Researcher: The target is tropinone reductase I from Pentapetalae, possibly just one domain of it, with this sequence: MTALVTGGTRGIGHAVVEELAELGATVYTCSRNEEALNKCLQEWSVKGFKVNGCVCDVSSRPQRVKLIQNVSSAFHGKLNILVSSITPM

The starting design is a 68-residue minibinder: SSSLKEIKIYVFELGEKVAVYPAAEVDEDAESPEDRAIIRDVLRDVVGLAKETGKLIVVEFVARRSSQ

In silico complex, binder last:
Amino acid sequence: MTALVTGGTRGIGHAVVEELAELGATVYTCSRNEEALNKCLQEWSVKGFKVNGCVCDVSSRPQRVKLIQNVSSAFHGKLNILVSSITPM
Amino acid sequence: SSSLKEIKIYVFELGEKVAVYPAAEVDEDAESPEDRAIIRDVLRDVVGLAKETGKLIVVEFVARRSSQ
Repeated sequence: MTALVTGGTRGIGHAVVEELAELGATVYTCSRNEEALNKCLQEWSVKGFKVNGCVCDVSSRPQRVKLIQNVSSAFHGKLNILVSSITPM
Repeated sequence: SSSLKEIKIYVFELGEKVAVYPAAEVDEDAESPEDRAIIRDVLRDVVGLAKETGKLIVVEFVARRSSQ
């Protein structure tokens, strides 16, 4: 079971990454903040969670295209779940 | 006191292209036991649905603003 979680380094996204990993999913995530991402990936690795990620600003279409390419490569073209979190205006 | 307003779930056929929508990273505190329990229950159902249907499941967690 494979999942992409956008914005997984804080708040709701962070909780989503952890809960999916606890359910046995292999998770890919992203964040605009490289330091936060690297810190989270280290913490998740210590917990035994299968989580990878990249730096991505999802408001940027070229970066979204790159993100999907990275996810496709990591999951060998097989994505089962996509999760995002949104703060309404 | 939940930071979640609503949760949207979409089911897509295999081979359909899904665009990643722009979203700000949410700064809402999802560490509360109430929010964490809701997220766990929803994701358990989502994983089951993905396994049962073999389709891509897209989930959007819509947060409340802190001034609500």

Where does it sit?

Modeller: Its third strand pairs with the target's strand around L82 to I86, while its second helix covers the target helix bearing V16, E19 and L20. Target R64 and I68 flank the site. Every structure and outcome here is computed; none is measured.

Researcher: The first round makes A23E and E60Y in the binder. A23 grazes target V58, S85 and I86, and E60 rests on I86. Should I expect these substitutions to boost binding?

Modeller: No, expect no real change. Y60 reaches target S84 as well as I86, but E23 only brushes V58, and binder V20 loses its hold on target V58 and R64. Gains and losses may cancel, and the start remains the running best.

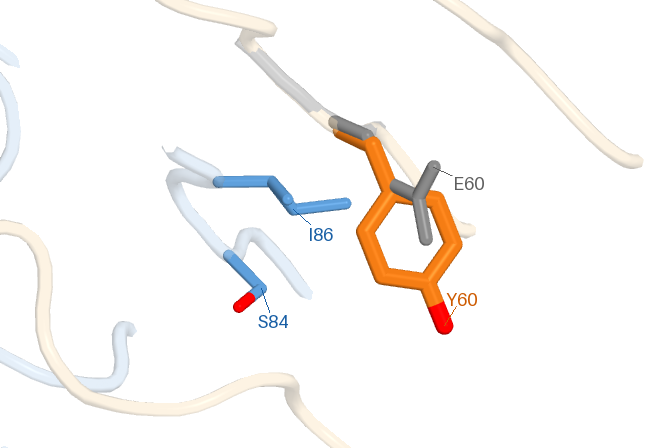
E60Y beside target S84 and I86, with the old side chain gray, the new one orange and target residues blue. Each close-up shows one of several predicted models, with close polar atoms joined by dashes; the discussion ignores those that don't recur across predictions.

Researcher: Next are R40N and F61M. R40 forms a salt bridge with target E19, and F61 lies against target I12, V16, V83 and S85. Say whether the pair raises predicted binding.

Modeller: It doesn't; it lowers it. N40 offers E19 only a hydrogen bond, and M61 no longer reaches V16. Methionine may fill this hydrophobic patch less well than a ring, though the lost charge could also matter.

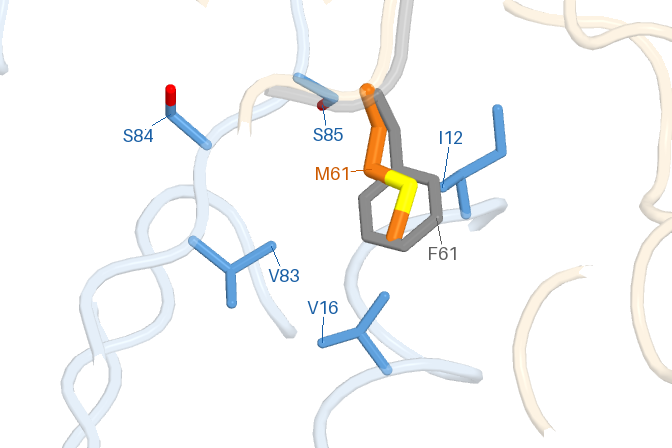
F61M among target I12, V16, V83, S84 and S85.

Researcher: V20 touches target V58, R64 and I68, E25 hydrogen-bonds to target S31 and R32, and L56 lies on target L79, N80 and I81. Is binding impaired by V20L, E25Q and L56V?

Modeller: Yes, it is predicted to be impaired. L20 trades V58 and a backbone bond to R64 for target L82, Q25 loses both hydrogen bonds, and V56 hardly reaches the target. Binder D27's salt bridge to target R10 also goes, so no single cause stands out.

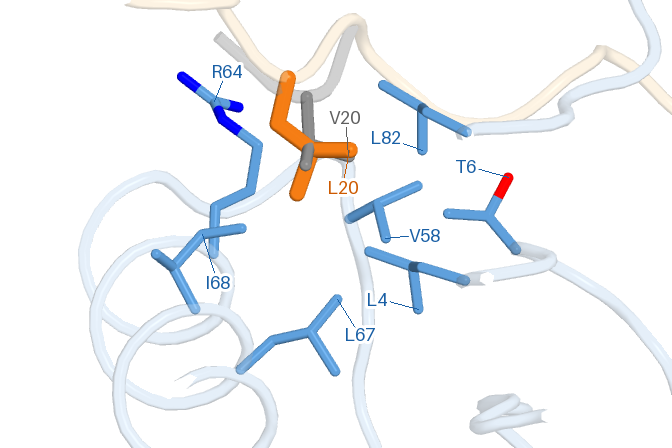
V20L with target V58, R64, I68 and L82.

Researcher: L43 sits on target V16 and L20, and R44 skims target L23. Is the L43V and R44K version a better binder than the running best?

Modeller: No, they're predicted to be on par, so neither substitution is kept. V43 touches target E19 and L20, and K44 still skims L23. Binder I39 and V47 gain contacts along that helix, perhaps compensating for the smaller side chain.

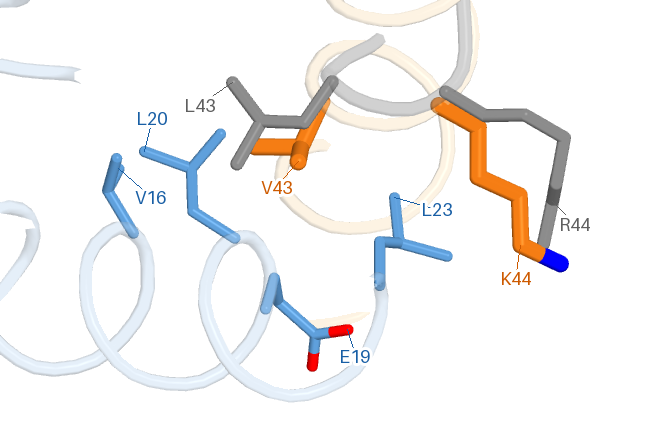
L43V and R44K facing target V16, E19, L20 and L23.

Researcher: R36 lies on target A15 and forms salt bridges with E18 and E19. K51 touches target M1, and L56 covers target L79 to I81. Are R36T, K51R and L56I expected to be affinity-enhancing or affinity-reducing?

Modeller: Expected to be reducing. R51 keeps M1, but T36 loses both salt bridges and I56 makes only glancing contact. Short, neutral threonine probably suits the acidic patch poorly, although position 56 may share the blame.

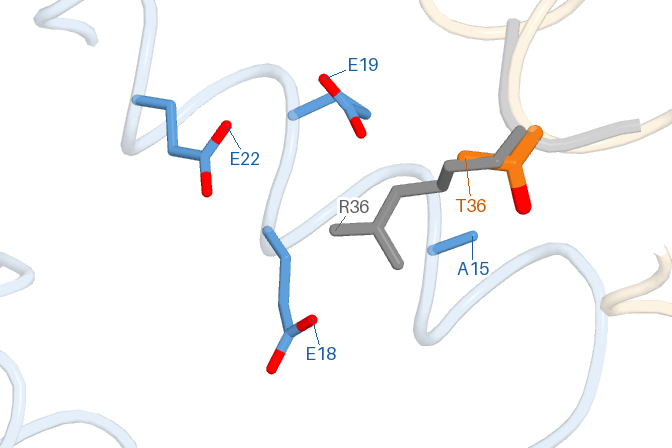
R36T near target A15, E18, E19 and E22.

Researcher: K8 and Y10, in the binder's first helix, have no lasting target contact. Should I expect K8V and Y10E to boost binding?

Modeller: Yes, a boost is likely, and this becomes the running best. E10 forms salt bridges with target R61 and R64, while V8 brushes L82. The pose shifts, giving binder E28 a backbone bond to target I12 and loosening binder V20. Charge pairing is a plausible reason, though the substitutions aren't separated.

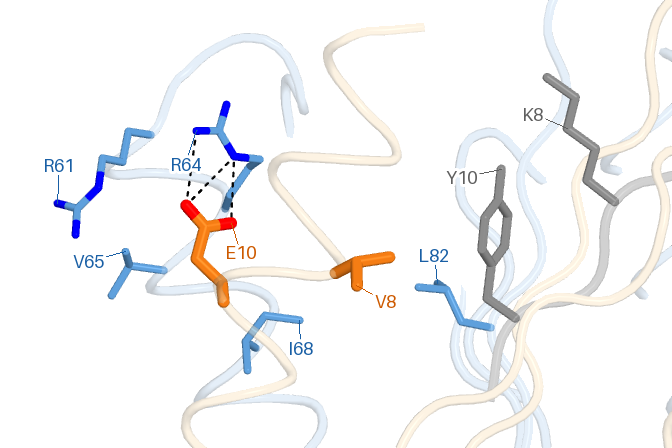
Y10E and K8V near target R61, R64 and L82, with the old binder laid onto the new pose.

Researcher: Now R36Y and L56F. R36 still pairs with target E18 and E19, and L56 still covers target L79 to I81. Say whether they raise predicted binding.

Modeller: They don't; they lower it sharply. Y36 keeps only target A15, while F56 adds target L82. That extra contact doesn't rescue the design, and I suspect the missing positive charge, though the bulky ring at 56 could also fit badly.

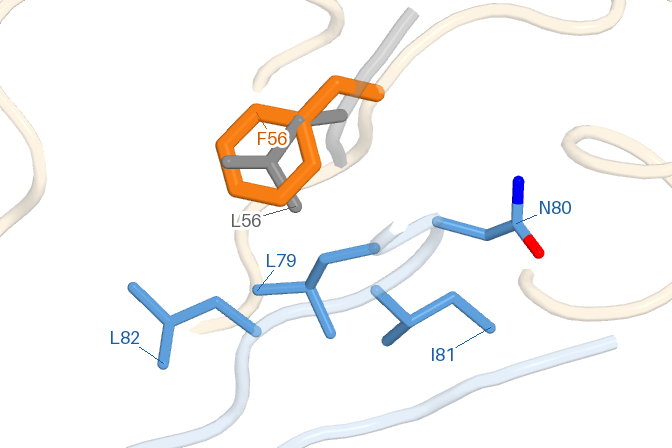
L56F against target L79, N80, I81 and L82.

Researcher: In this pose binder L4 rests on target L82 and S84, and I39 on target V16 and E19. Is binding impaired by L4M and I39A?

Modeller: Yes, severely, in the prediction. M4 has no stable contact, A39 just grazes target I12, and binder E28's backbone bond disappears. Alanine likely leaves a gap between the helices, but both positions lose packing.

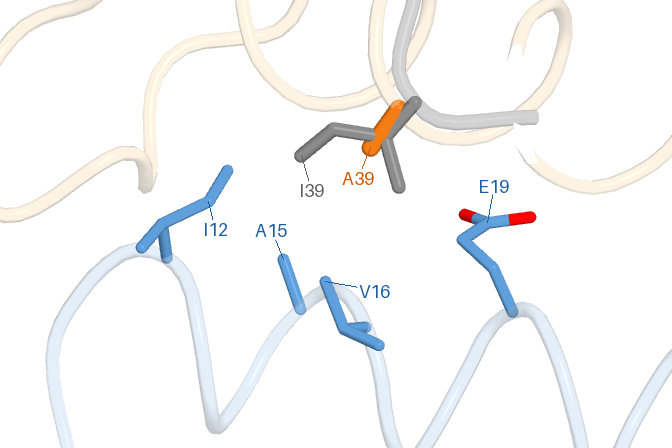
I39A opposite target I12, A15, V16 and E19.

Researcher: Take L4K, R40A and I57T. L4 touches target L82 and S84, R40 pairs with target E19 and E22, and I57's backbone bonds to target N80 and L82. Is this version a better binder than the running best?

Modeller: No, it's predicted to be poorer. T57 keeps the backbone bonds, but K4 leaves the interface and A40 touches E19 without any salt bridge. Lost packing and lost charge pairing could both contribute.

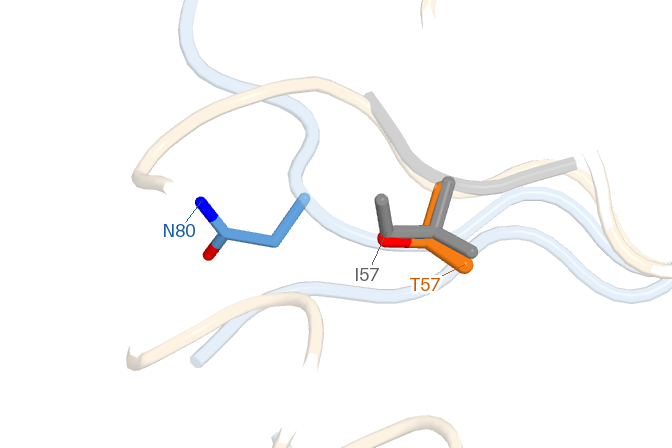
I57T beside target N80.

Researcher: E10 pairs with target R61 and R64, and D29 skims target G11. Are E10N and D29W expected to enhance or reduce affinity?

Modeller: Expected to reduce it. N10 holds no steady contact, which supports a role for the acid. W29 settles on target I12, but binder E28 and A30 lose their contacts there, so tryptophan may simply displace its neighbours.

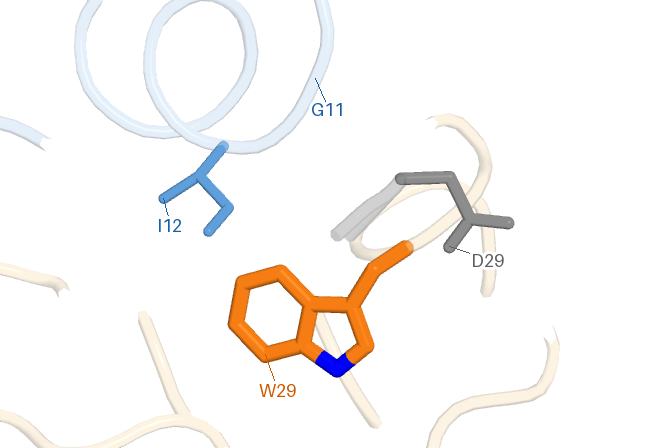
D29W near target G11 and I12.

Researcher: With L4 on target L82 and S84, and K55 barely reaching target N80, should I expect L4P and K55R to boost binding?

Modeller: No, expect about the same, so the running best stands. P4 lies on target S84 and I86, and R55 stays peripheral. Unlike methionine or lysine, proline keeps a contact here, and it is often tolerated near the start of a helix.

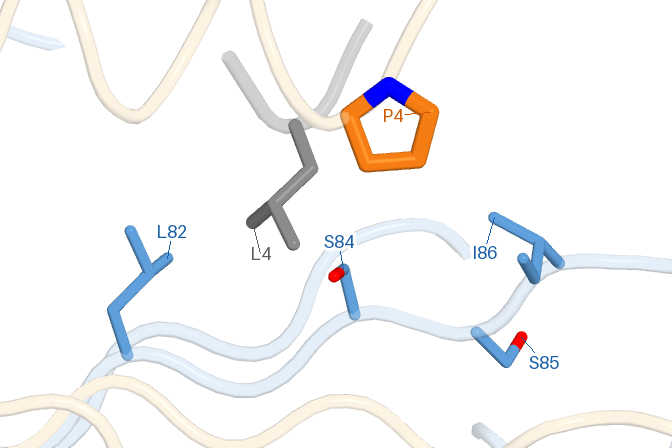
L4P with target L82, S84, S85 and I86.

Researcher: D27 now only brushes target I12, and K51 touches target M1. Say whether D27Y and K51R raise predicted binding.

Modeller: They don't; it's flat, and neither is kept. Y27 and R51 make much the same contacts as before. That suggests K51R was not the trouble when it accompanied R36T and L56I.

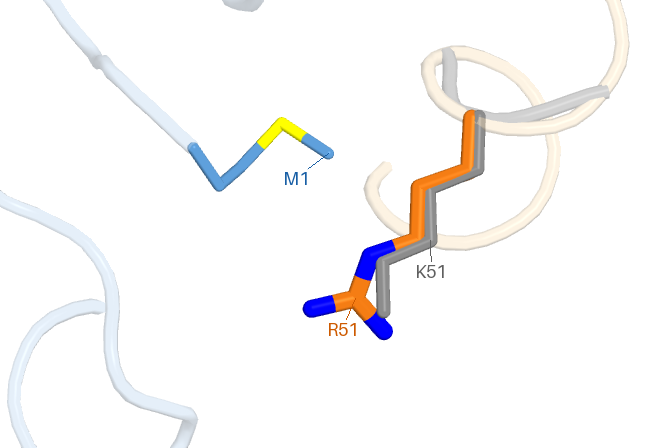
K51R beside target M1.

Researcher: R40 pairs with target E19 and E22. A63 touches target T87 and bonds to the backbone of I86. Is binding impaired by R40H and A63M?

Modeller: No, it's predicted to be preserved, though not improved. H40 hydrogen-bonds to E19 and touches target L23, and M63 adds target I12, while a few contacts elsewhere fade. So salt bridges at 40 seem dispensable when other contacts replace them.

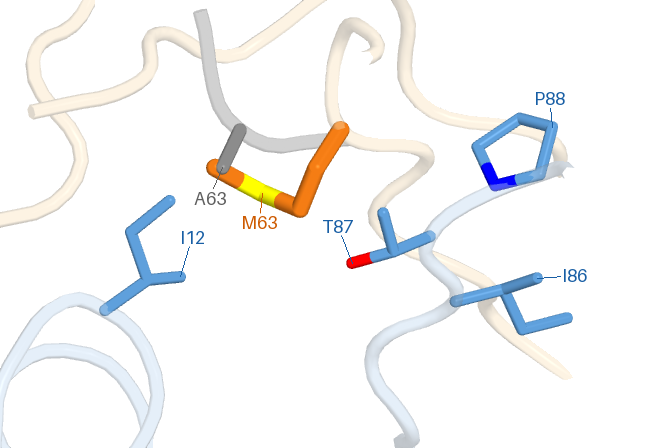
A63M among target I12, I86, T87 and P88.

Researcher: D41 has no regular target contact, and L56 covers target L79 to I81. Is the D41N and L56V version a better binder than the running best?

Modeller: Yes, it's predicted to be better, and both are carried forward. V56 packs against target L79 and I81, which it didn't manage in the earlier pose, and binder L43 gains target E19. N41 still touches nothing, so the contacts explain little. Valine's preference for strands may help, as may removing an acid from a helix that faces target glutamates.

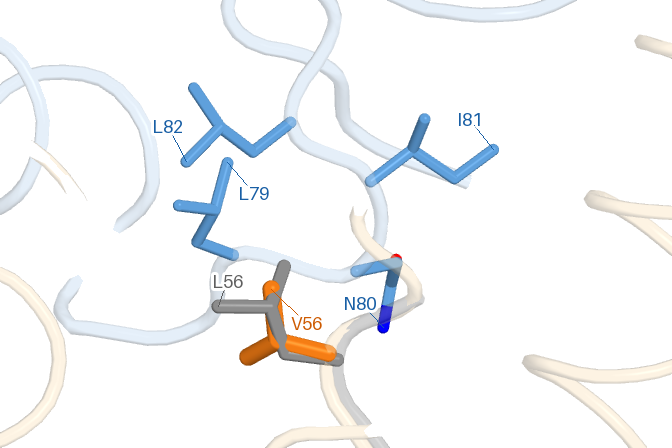
L56V against target L79, N80, I81 and L82.

Researcher: E10 now pairs with target R61 and touches I68, and V56 sits on target L79 and I81. Are E10P and V56P expected to enhance or reduce affinity?

Modeller: Expected to reduce it. P10 loses its contacts and P56 barely reaches the target. Binder E13 takes over R61, but binder S3 and L4 come away. Proline lacks a backbone hydrogen-bond donor and probably disturbs both helix and strand.

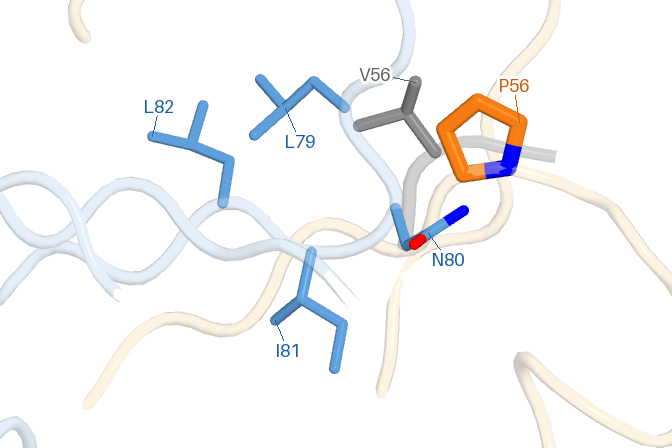
V56P by target L79, N80, I81 and L82.

Researcher: K5 has no persistent contact, E16 grazes target G77, and V62 touches target I86 and P88. Should I expect K5R, E16Q and V62I to boost binding?

Modeller: Yes, a boost is likely, and all three join the running best. Q16 lies against target L79 and hydrogen-bonds to its backbone, I62 keeps only P88, and R5 stays out of contact. Glutamine's amide can donate a hydrogen bond where glutamate cannot, making it the likeliest contributor, though it isn't isolated.

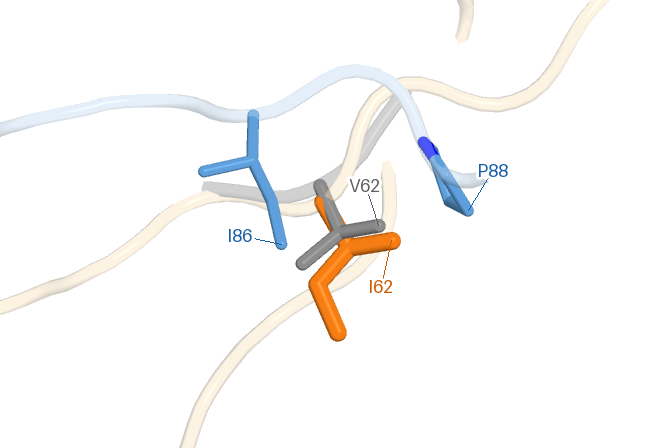
V62I beside target I86 and P88.

Researcher: S3 skims target V58, S59 and R64, while I7 nestles against target V58, R64 and L82. Say whether S3P and I7T raise predicted binding.

Modeller: They don't; they lower it. P3 gains packing on V58, but T7 retains only L82. Smaller, polar threonine probably underfills that largely hydrophobic spot.

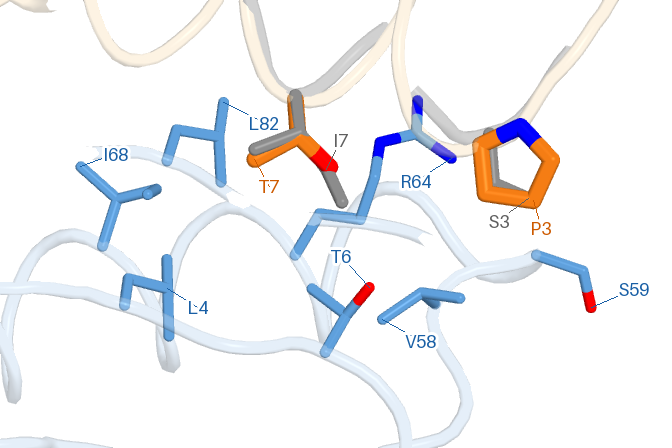
I7T and S3P near target V58, S59, R64 and L82.

Researcher: I57's backbone bonds to target N80 and L82, and E60 rests on target I86. Is binding impaired by I57L and E60R?

Modeller: Yes, impaired, according to the prediction. L57 keeps its bonds, but R60 only brushes target S84 and the pose shifts. Binder F61 loses its backbone bond to target I86, and binder I62 leaves target P88, suggesting that this end of the strand pairing frays.

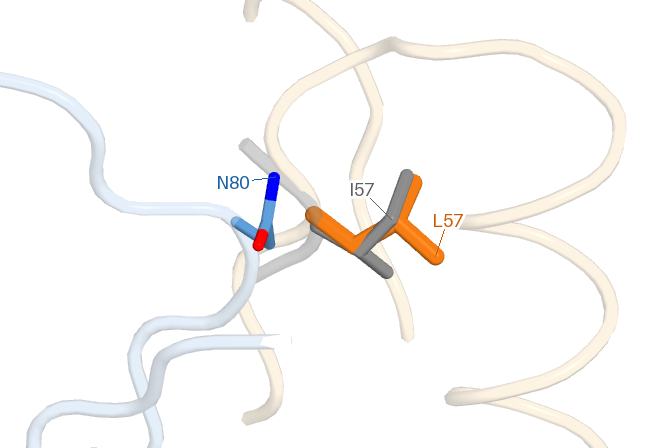
I57L beside target N80.

Researcher: Which design is best overall?

Modeller: The one carrying K5R, K8V, Y10E, E16Q, D41N, L56V and V62I. It is predicted to bind far better than the start, with a confidently modelled interface: SSSLREIVIEVFELGQKVAVYPAAEVDEDAESPEDRAIIRNVLRDVVGLAKETGKVIVVEFIARRSSQ

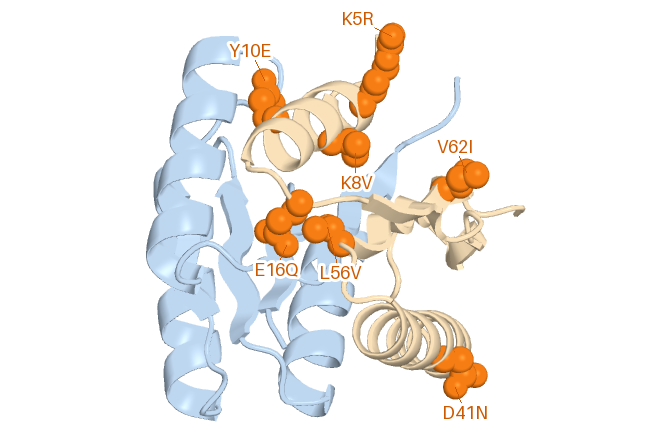
The final complex, with the target pale blue, the binder pale orange and side chains that differ from the start as orange spheres.

Researcher: What does this target want from a binder?

Modeller: The predictions favor an intact strand pairing, with binder positions 57, 59, 61 and 63 bonded to the target's backbone from N80 to I86. Around it they favor hydrophobic side chains: phenylalanine at 61 and isoleucine at 39 against target V16, leucine or valine at 43 on target L20, isoleucine at 7 by target V58 and L82, and, in the final pose, valine at 56.

They also favor matched charges, with arginine at 36 facing target E18 and E19 and glutamate at 10 facing target R61 and R64, along with glutamine at 16 for the backbone of target L79. Positions 27, 40, 44, 51 and 55 accept at least some substitutions.

Avoid removing the charge at 10 or 36, shrinking 7 or 39, and putting proline within the first helix's core or the pairing strand. Since every round combines substitutions, these preferences for single positions remain inferences.